Researcher: The target is a BRA-2-like lectin from Percomorphaceae: MTDELILIKENKTWEDALDHCRGHHHDLVTITNMDDQKRVQEEAKEASTGYVWMGLSYACTLDLWFWVSDEVVSYQNWALGGAMDDCDMSGAMETGGNHQWFKRNDAEKFNFICSKKKISHSP

The starting design is an 85-residue minibinder: NNESPEELRIRRQKMRKELGNMIRLLKIFISKGLGSPDYLQSLVELIDAMMKEAEEAGALPDSEEIKKRLEEYKQRVAQIIKENQ

Here is the predicted structure of the unmutated complex.
């Protein structure tokens, strides 16, 4: 199943971005391989913020990063020397430079990318 | 009691985020068949406690979807426990 990527040029916190995607499209975007990374970073180039939210979040109660889409976290593109894991962190992609992933505070407001399945309908 | 309105808003948002993440992880564990029945029950109990704390703090999400999903997941965990005796 091929996902459609949709950049939303609205500045939202991570939770509000997730709610938006689930209300209108499907989920915040998941990146499981280099092909996914390339597709997502092309969409990210059009963003008006320095980062875009992805569906990657840190669950500090269990001390793990996870994709909200239920995909396993195996492919990673974290920038070197990033911030430490903290309860308020989620994954964002830099919209310029090398399009690497950064740990950003959930309360920061960025544009975001939704992923919509080819044959799916919004819930 | 000496918490400012902004400090309260931040605390509520943090509680909502962590609760939401734990519910999302419970779904993942169930759908992937991860965790023993005892572990899944422990997650359910932890999430229930987090839900109560969030409710008392006025931090519950406005959406009823999260509550409905949690009840669905709890029922699936109860069924898993029954099937494993």
């Amino acid at each position: 199943m091929t996902d459609e990527l949709i950049l939303i040029k609205e500045n939202k916190t991570w939770e509000d971005a997730l709610d938006h995607c689930r209300g209108h499209h499907h989920d915040l975007v998941t990146i499981t391989n280099m092909d996914d990374q390339k597709r997502v970073q092309e969409e990210a180039k059009e963003a008006s913020t320095g980062y875009v939210w992805m569906g990657l979040s840190y669950a500090c109660t269990l001390d793990l990063w996870f994709w909200v889409s239920d995909e396993v976290v195996s492919y990673q593109n974290w920038a070197l020397g990033g911030a430490m894991d903290d309860c308020d962190m989620s994954g964002a992609m830099e919209t310029g430079g090398n399009h690497q992933w950064f740990k950003r505070n959930d309360a920061e407001k960025f544009n975001f990318i939704c992923s919509k399945k080819k044959i799916s309908h919004s819930p | 009691n000496n918490e400012s309105p902004e400090e309260l808003r931040i605390r509520r948002q943090k509680m909502r985020k962590e609760l939401g993440n734990m519910i999302r992880l419970l779904k993942i564990f169930i759908s992937k068949g991860l965790g023993s029945p005892d572990y899944l029950q422990s997650l359910v109990e932890l999430i229930d406690a987090m839900m109560k704390e969030a409710e008392e703090a006025g931090a519950l999400p406005d959406s009823e979807e999260i509550k409905k999903r949690l009840e669905e997941y709890k029922q699936r965990v109860a069924q898993i426990i029954k099937e494993n005796q």

Where do they meet?

Modeller: The binder's first helix lies across target strands and loops. There the target offers nonpolar L62, L64, F66 and V68, hydroxyls on S57, T61 and S90, and acidic D70, D88 and D106, with helical W14, E15, L18 and R22 alongside. All structures and outcomes here come from computation rather than experiment.

Researcher: What happens with N to I at position 21 and L to K at position 25, in that binder helix?

Modeller: The pair ranks far worse than the start, which remains our baseline, the best design so far. N21 hydrogen-bonds to target S57, and L25 rests against target L62, L64 and F66. The variant has no reliable placement. Losing a hydrogen bond or putting charge on a nonpolar patch could each be responsible.

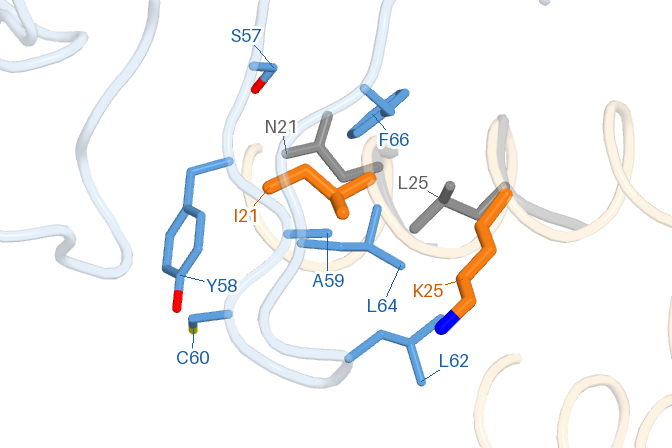
Binder I21 and K25 overlaid on the baseline near target S57, L62, L64 and F66, with old side chains gray, new ones orange and target residues blue. These views use one predicted model apiece and draw its polar contacts as dashes; the text follows the consensus of the predictions, so the two can differ.

Researcher: And K to R at position 17?

Modeller: Computed binding is about unchanged, and lysine stays. K17 hydrogen-bonds to target S57 and S90 and forms a salt bridge with D106. Arginine keeps target S57 and D106 and adds a bridge to E15, but loses W14 and S90, so gains and losses may cancel.

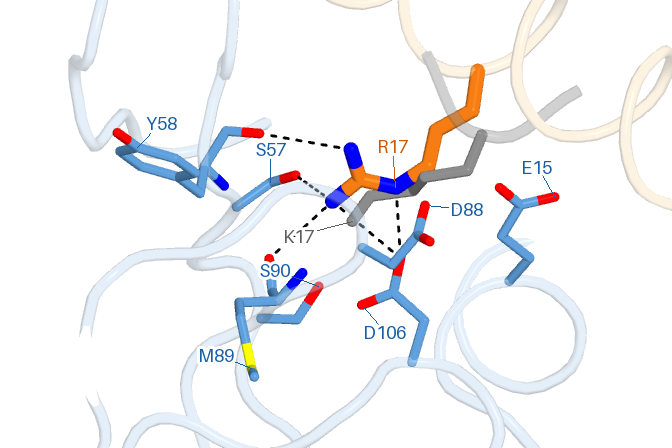
K to R at position 17, with target E15, S57, S90 and D106.

Researcher: What about M to R at position 22?

Modeller: The calculation strongly disfavors it. M22 lies against target T61 and L62, and with arginine the binder's placement is uncertain. A charged group probably suits this largely nonpolar spot poorly.

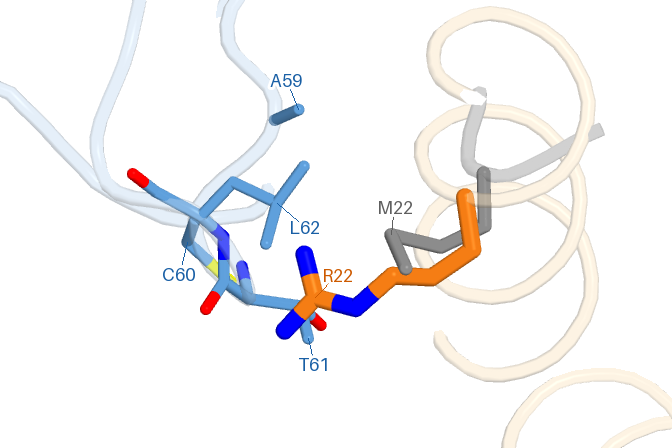
M to R at position 22, overlaid on the baseline near target T61 and L62.

Researcher: Further along the helix, S to Q at position 31?

Modeller: Predicted affinity is lower. S31 has no lasting contact with the target, and the variant cannot be placed reliably, so the contacts offer no explanation.

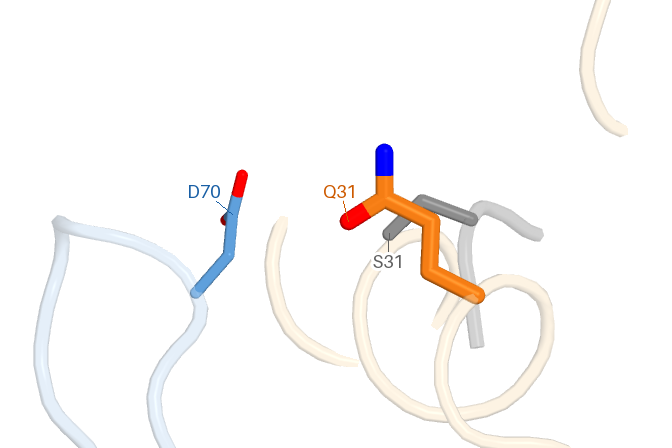
S to Q at position 31, with target D70.

Researcher: How about G to A at position 35, in the loop, with Y to F at position 39, in the second helix?

Modeller: This step is computed to be favorable and becomes the baseline. Neither residue at 35 steadily touches the target. Y39 only grazes target L62, whereas F39 settles against it. Dropping the hydroxyl may suit that leucine, and alanine may stiffen the loop, but their effects cannot be separated.

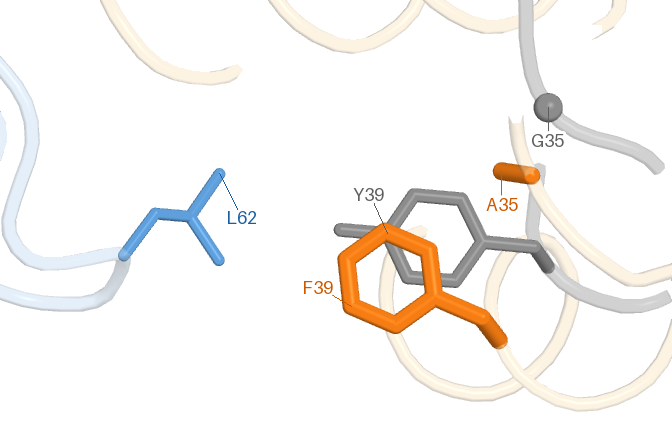
Y to F at position 39 and G to A at position 35, with target L62.

Researcher: Back in the first helix, E to F at position 18 with F to V at position 29?

Modeller: Computed binding goes down sharply, leaving no dependable arrangement. Phenylalanine cannot reproduce the side-chain hydrogen bond from binder E18 to target T61. F29 only brushes target L62 and L64, though shrinking it might also disturb the binder's fold.

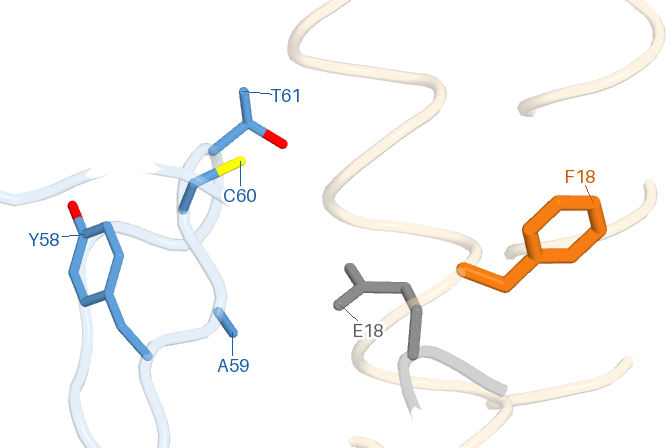
E to F at position 18, with target A59, C60 and T61.

Researcher: What of K to W at position 17 and M to Y at position 22?

Modeller: Together they are computed to be highly unfavorable. Tryptophan gives up the salt bridge to target D106, and tyrosine puts a rigid ring where methionine meets target T61 and L62. Either could matter, and the new contacts are unresolved.

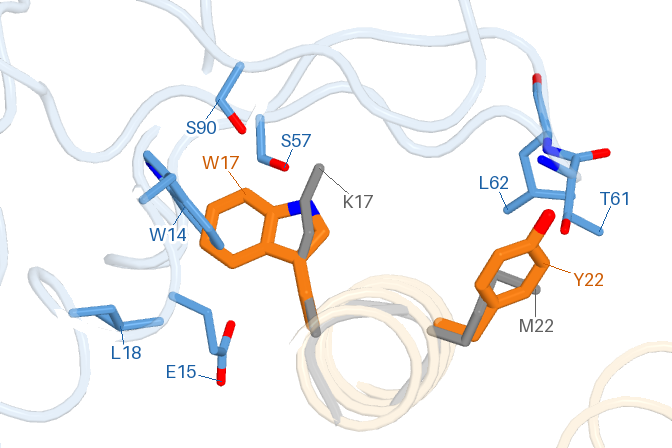
Binder W17 and Y22 overlaid on the baseline near target W14, S57, T61 and L62.

Researcher: In the second helix, L to F at position 46?

Modeller: That ranks far worse. L46 sits against target T61, and the variant finds no convincing fit. The larger ring may crowd either that target loop or the binder's own helices.

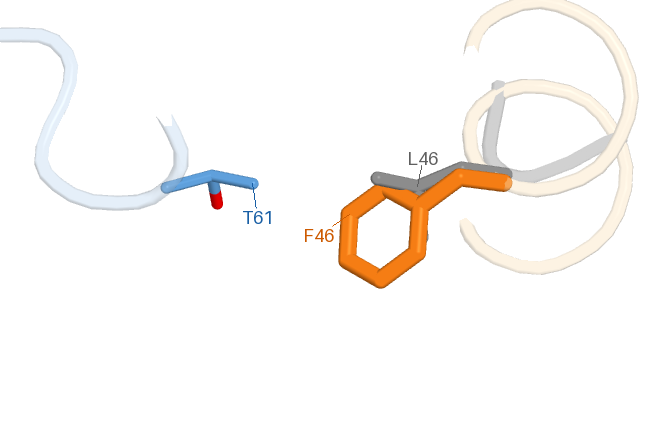
L to F at position 46, with target T61.

Researcher: In the first helix, Q to N at position 13 plus N to V at position 21?

Modeller: Predicted affinity is much lower, and the binding geometry is uncertain. Q13 touches target E15 and hydrogen-bonds to D16, which a shorter amide might not reach. Valine, like isoleucine earlier, lacks the amide that bonds to target S57. Neither replacement is isolated here.

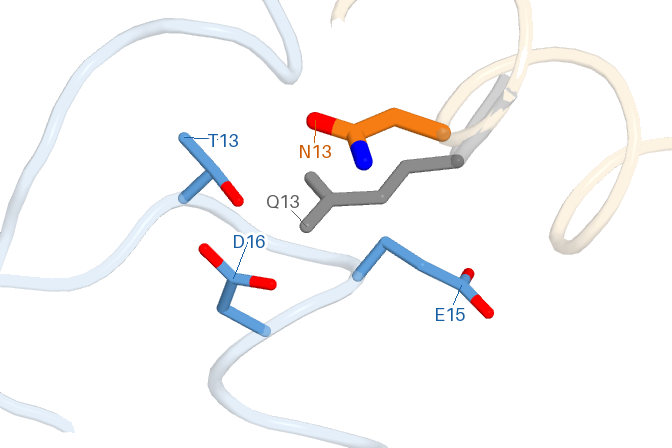
Q to N at position 13, overlaid on the baseline near target E15 and D16.

Researcher: What does K to Q at position 17 do?

Modeller: It is strongly disfavored by the calculation, with no trustworthy placement. Glutamine can hydrogen-bond but cannot form lysine's salt bridge with target D106. As a lone replacement, it suggests that charge, and perhaps reach, matters here.

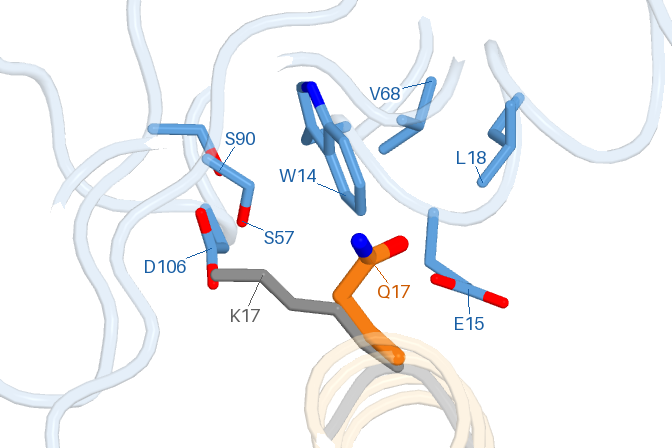
K to Q at position 17, overlaid on the baseline near target S57, S90 and D106.

Researcher: And K to I at position 17 with N to M at position 21?

Modeller: Computed binding goes far down. Both original residues hydrogen-bond to target S57, and nonpolar replacements would probably leave its hydroxyl without partners. The variant's structure is too uncertain to confirm that.

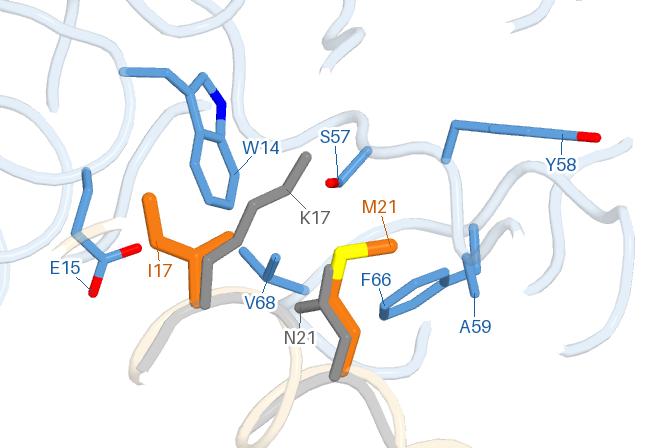
Binder I17 and M21 overlaid on the baseline near target W14, S57 and F66.

Researcher: How do M to F at position 22 and K to D at position 32 fare?

Modeller: They rank much worse, with no settled arrangement. A ring may fit target T61 and L62 less well than flexible methionine. K32, late in the first helix, only skims target V72, but aspartate there might repel target D70. The cause could be either.

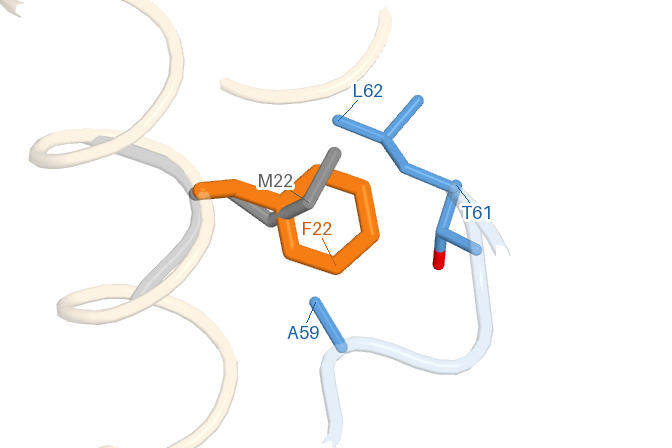
M to F at position 22, overlaid on the baseline near target A59, T61 and L62.

Researcher: Early in the first helix, E to M at position 6?

Modeller: Predicted affinity is higher, making this the baseline. E6 scarcely reaches target K109, and M6 has no stable target contact, so any benefit seems indirect. Elsewhere, binder N21 gains a hydrogen bond to the target's Y58 backbone, binder R24 a salt bridge to target E15, and binder K32 a contact with target D70. Binder Q13 and R24 lose contact with target E15 and V68 respectively, and binder K27 loses its bridge to D70.

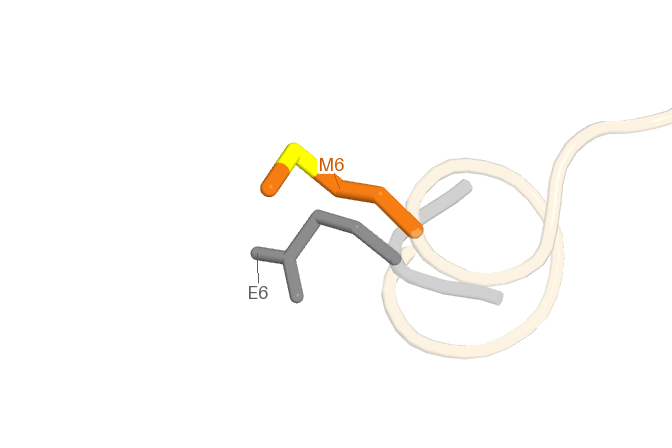
E to M at position 6, with the earlier binder overlaid on the new arrangement.

Researcher: On this baseline, what about K to R at position 17?

Modeller: Here it ranks worse. Arginine keeps target S57, S90 and D106 and adds bonds to the backbone of Y58, C87 and M89, while binder K27 regains its bridge. It loses lysine's contacts with target W14 and E15, however. Extra hydrogen bonds need not mean a better fit.

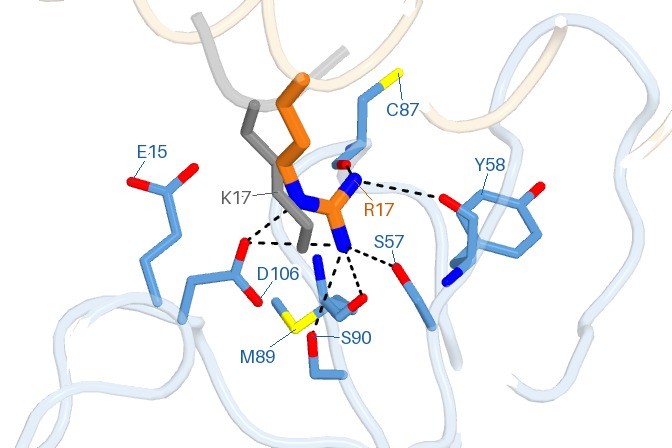
K to R at position 17, with target Y58, C87, M89 and D106.

Researcher: And K to R at position 17 together with K to Q at position 32?

Modeller: That step is computed to be unfavorable. Arginine makes much the same trade, and binder K27 again bridges to target D70. Q32 bonds to the backbone of D70, where K32 leans against that residue. Arginine alone already ranks worse, so glutamine's own effect is unclear.

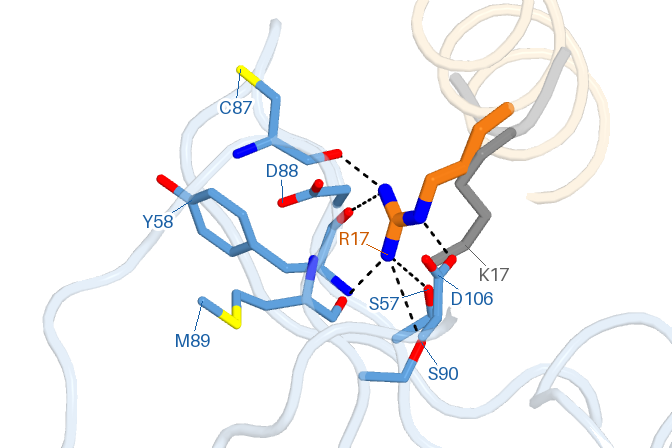
K to R at position 17, with target S57, D88, S90 and D106.

Researcher: What comes of E to N at position 18?

Modeller: Computed binding goes up, and the replacement joins the baseline. Like E18, N18 touches target C60 and hydrogen-bonds to T61, though it gives up the backbone bonds in this model. Target A59 now meets binder N21 instead, and binder K17 loses contact with target E15. A shorter, neutral side chain may sit more comfortably on this acidic surface.

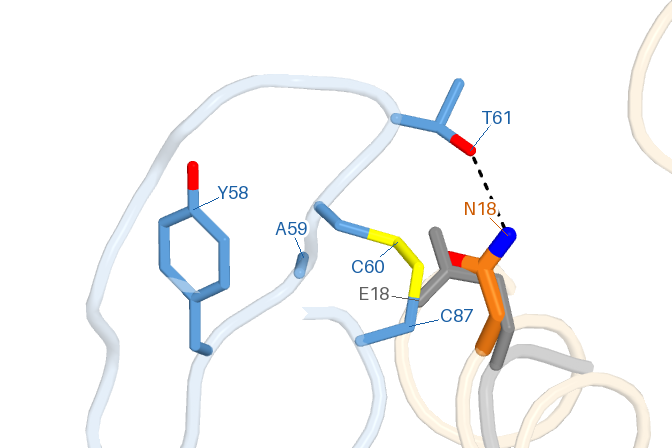
E to N at position 18, with target A59, C60 and T61.

Researcher: With N18 in place, how does K to R at position 17 compare?

Modeller: The calculation disfavors it. Arginine retains lysine's target partners, including W14, and adds D88, a bridge to E15 and a bond to the M89 backbone. The contacts do not explain the result, though the bulkier tip may fit less easily.

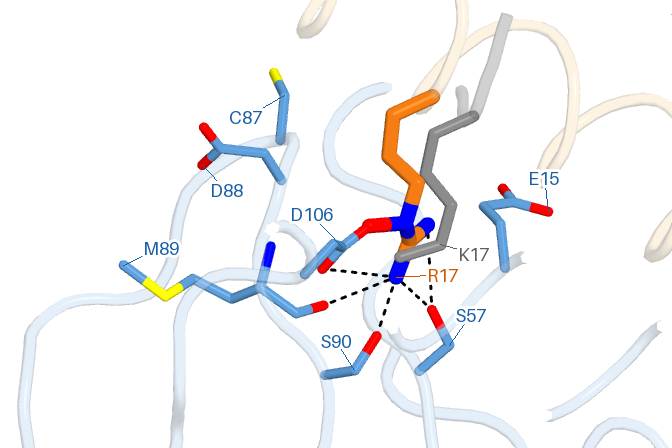
K to R at position 17, with target E15, D88, M89 and D106.

Researcher: What about Q to Y at position 13?

Modeller: Predicted affinity is far lower. Q13 only grazes target A107, whereas Y13 meets target W14, L18, F66 and V68 and hydrogen-bonds to E15. The binder sits differently, so those contacts probably come at the expense of the original interface.

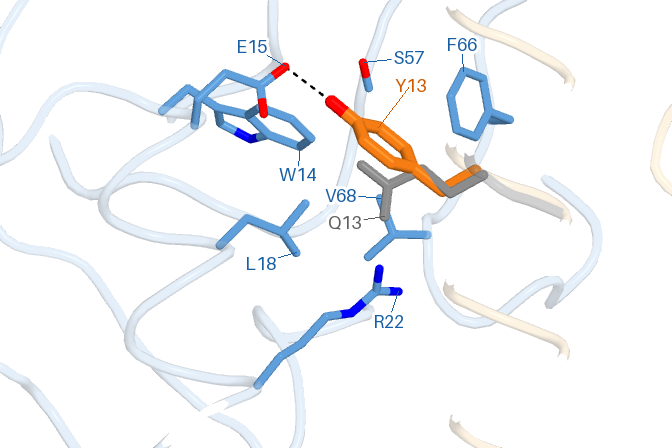
Q to Y at position 13 near target W14, E15, L18 and F66, with the earlier binder overlaid.

Researcher: And S to N at position 31 with L to I at position 46?

Modeller: The pair is favored by the calculation and is kept. Position 31 still has no persistent target contact, and I46, like L46 in the baseline, only brushes target T61. The contacts reveal neither the reason nor which replacement matters.

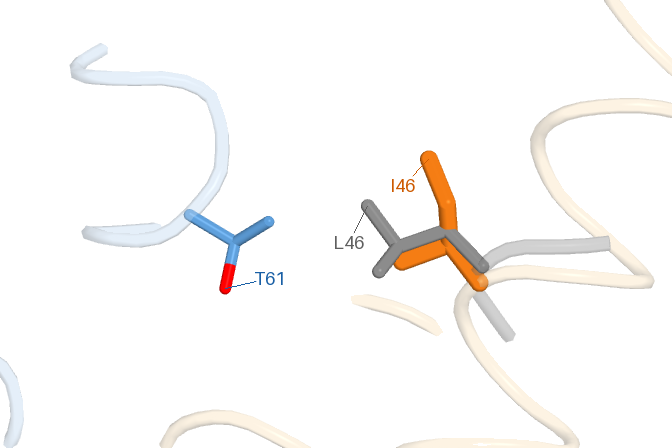
L to I at position 46, with target T61.

Researcher: Which design is best overall?

Modeller: The one from that step, which ranks far better than the start: NNESPMELRIRRQKMRKNLGNMIRLLKIFINKGLASPDFLQSLVEIIDAMMKEAEEAGALPDSEEIKKRLEEYKQRVAQIIKENQ

It carries M6, N18, N31, A35, F39 and I46.

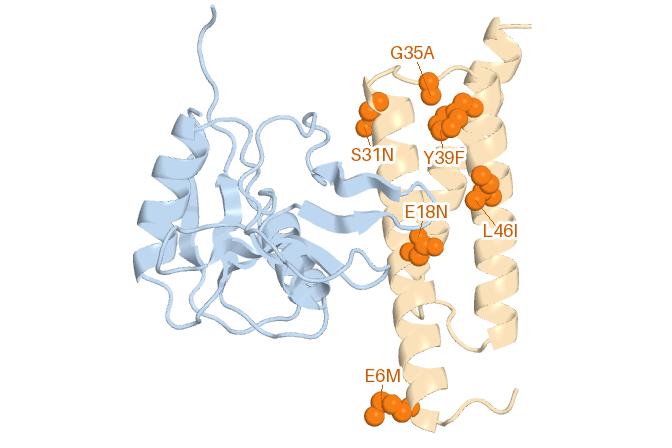
The final complex, with the target pale blue, the binder pale orange and side chains that differ from the start as orange spheres.

Researcher: What does this target want from a binder?

Modeller: The predictions favor a helix with a polar center beside a nonpolar stretch. Lysine at 17 reaches target S57, S90 and D106, and arginine at best matches it. Small neutral amides suit 18, bonding to target T61, and 21, bonding to target S57 and the Y58 backbone. Binder M22, L25 and I28 cover target L62, L64, F66 and V68, although the replacements at 21 and 25 come only in pairs and 28 is never varied. Around these, binder K14 and R24 form salt bridges with target D86 and E15 respectively, and binder K32 meets target D70.

The predictions disfavor losing the charge at 17, arginine at 22, glutamine at 31, tyrosine at 13 and phenylalanine at 46. Paired steps also caution against nonpolar residues at 18 or 21, rings at 22 and charge at 25. Apart from N18, the replacements in favored steps lie at or beyond the edge of the interface, leaving its center intact.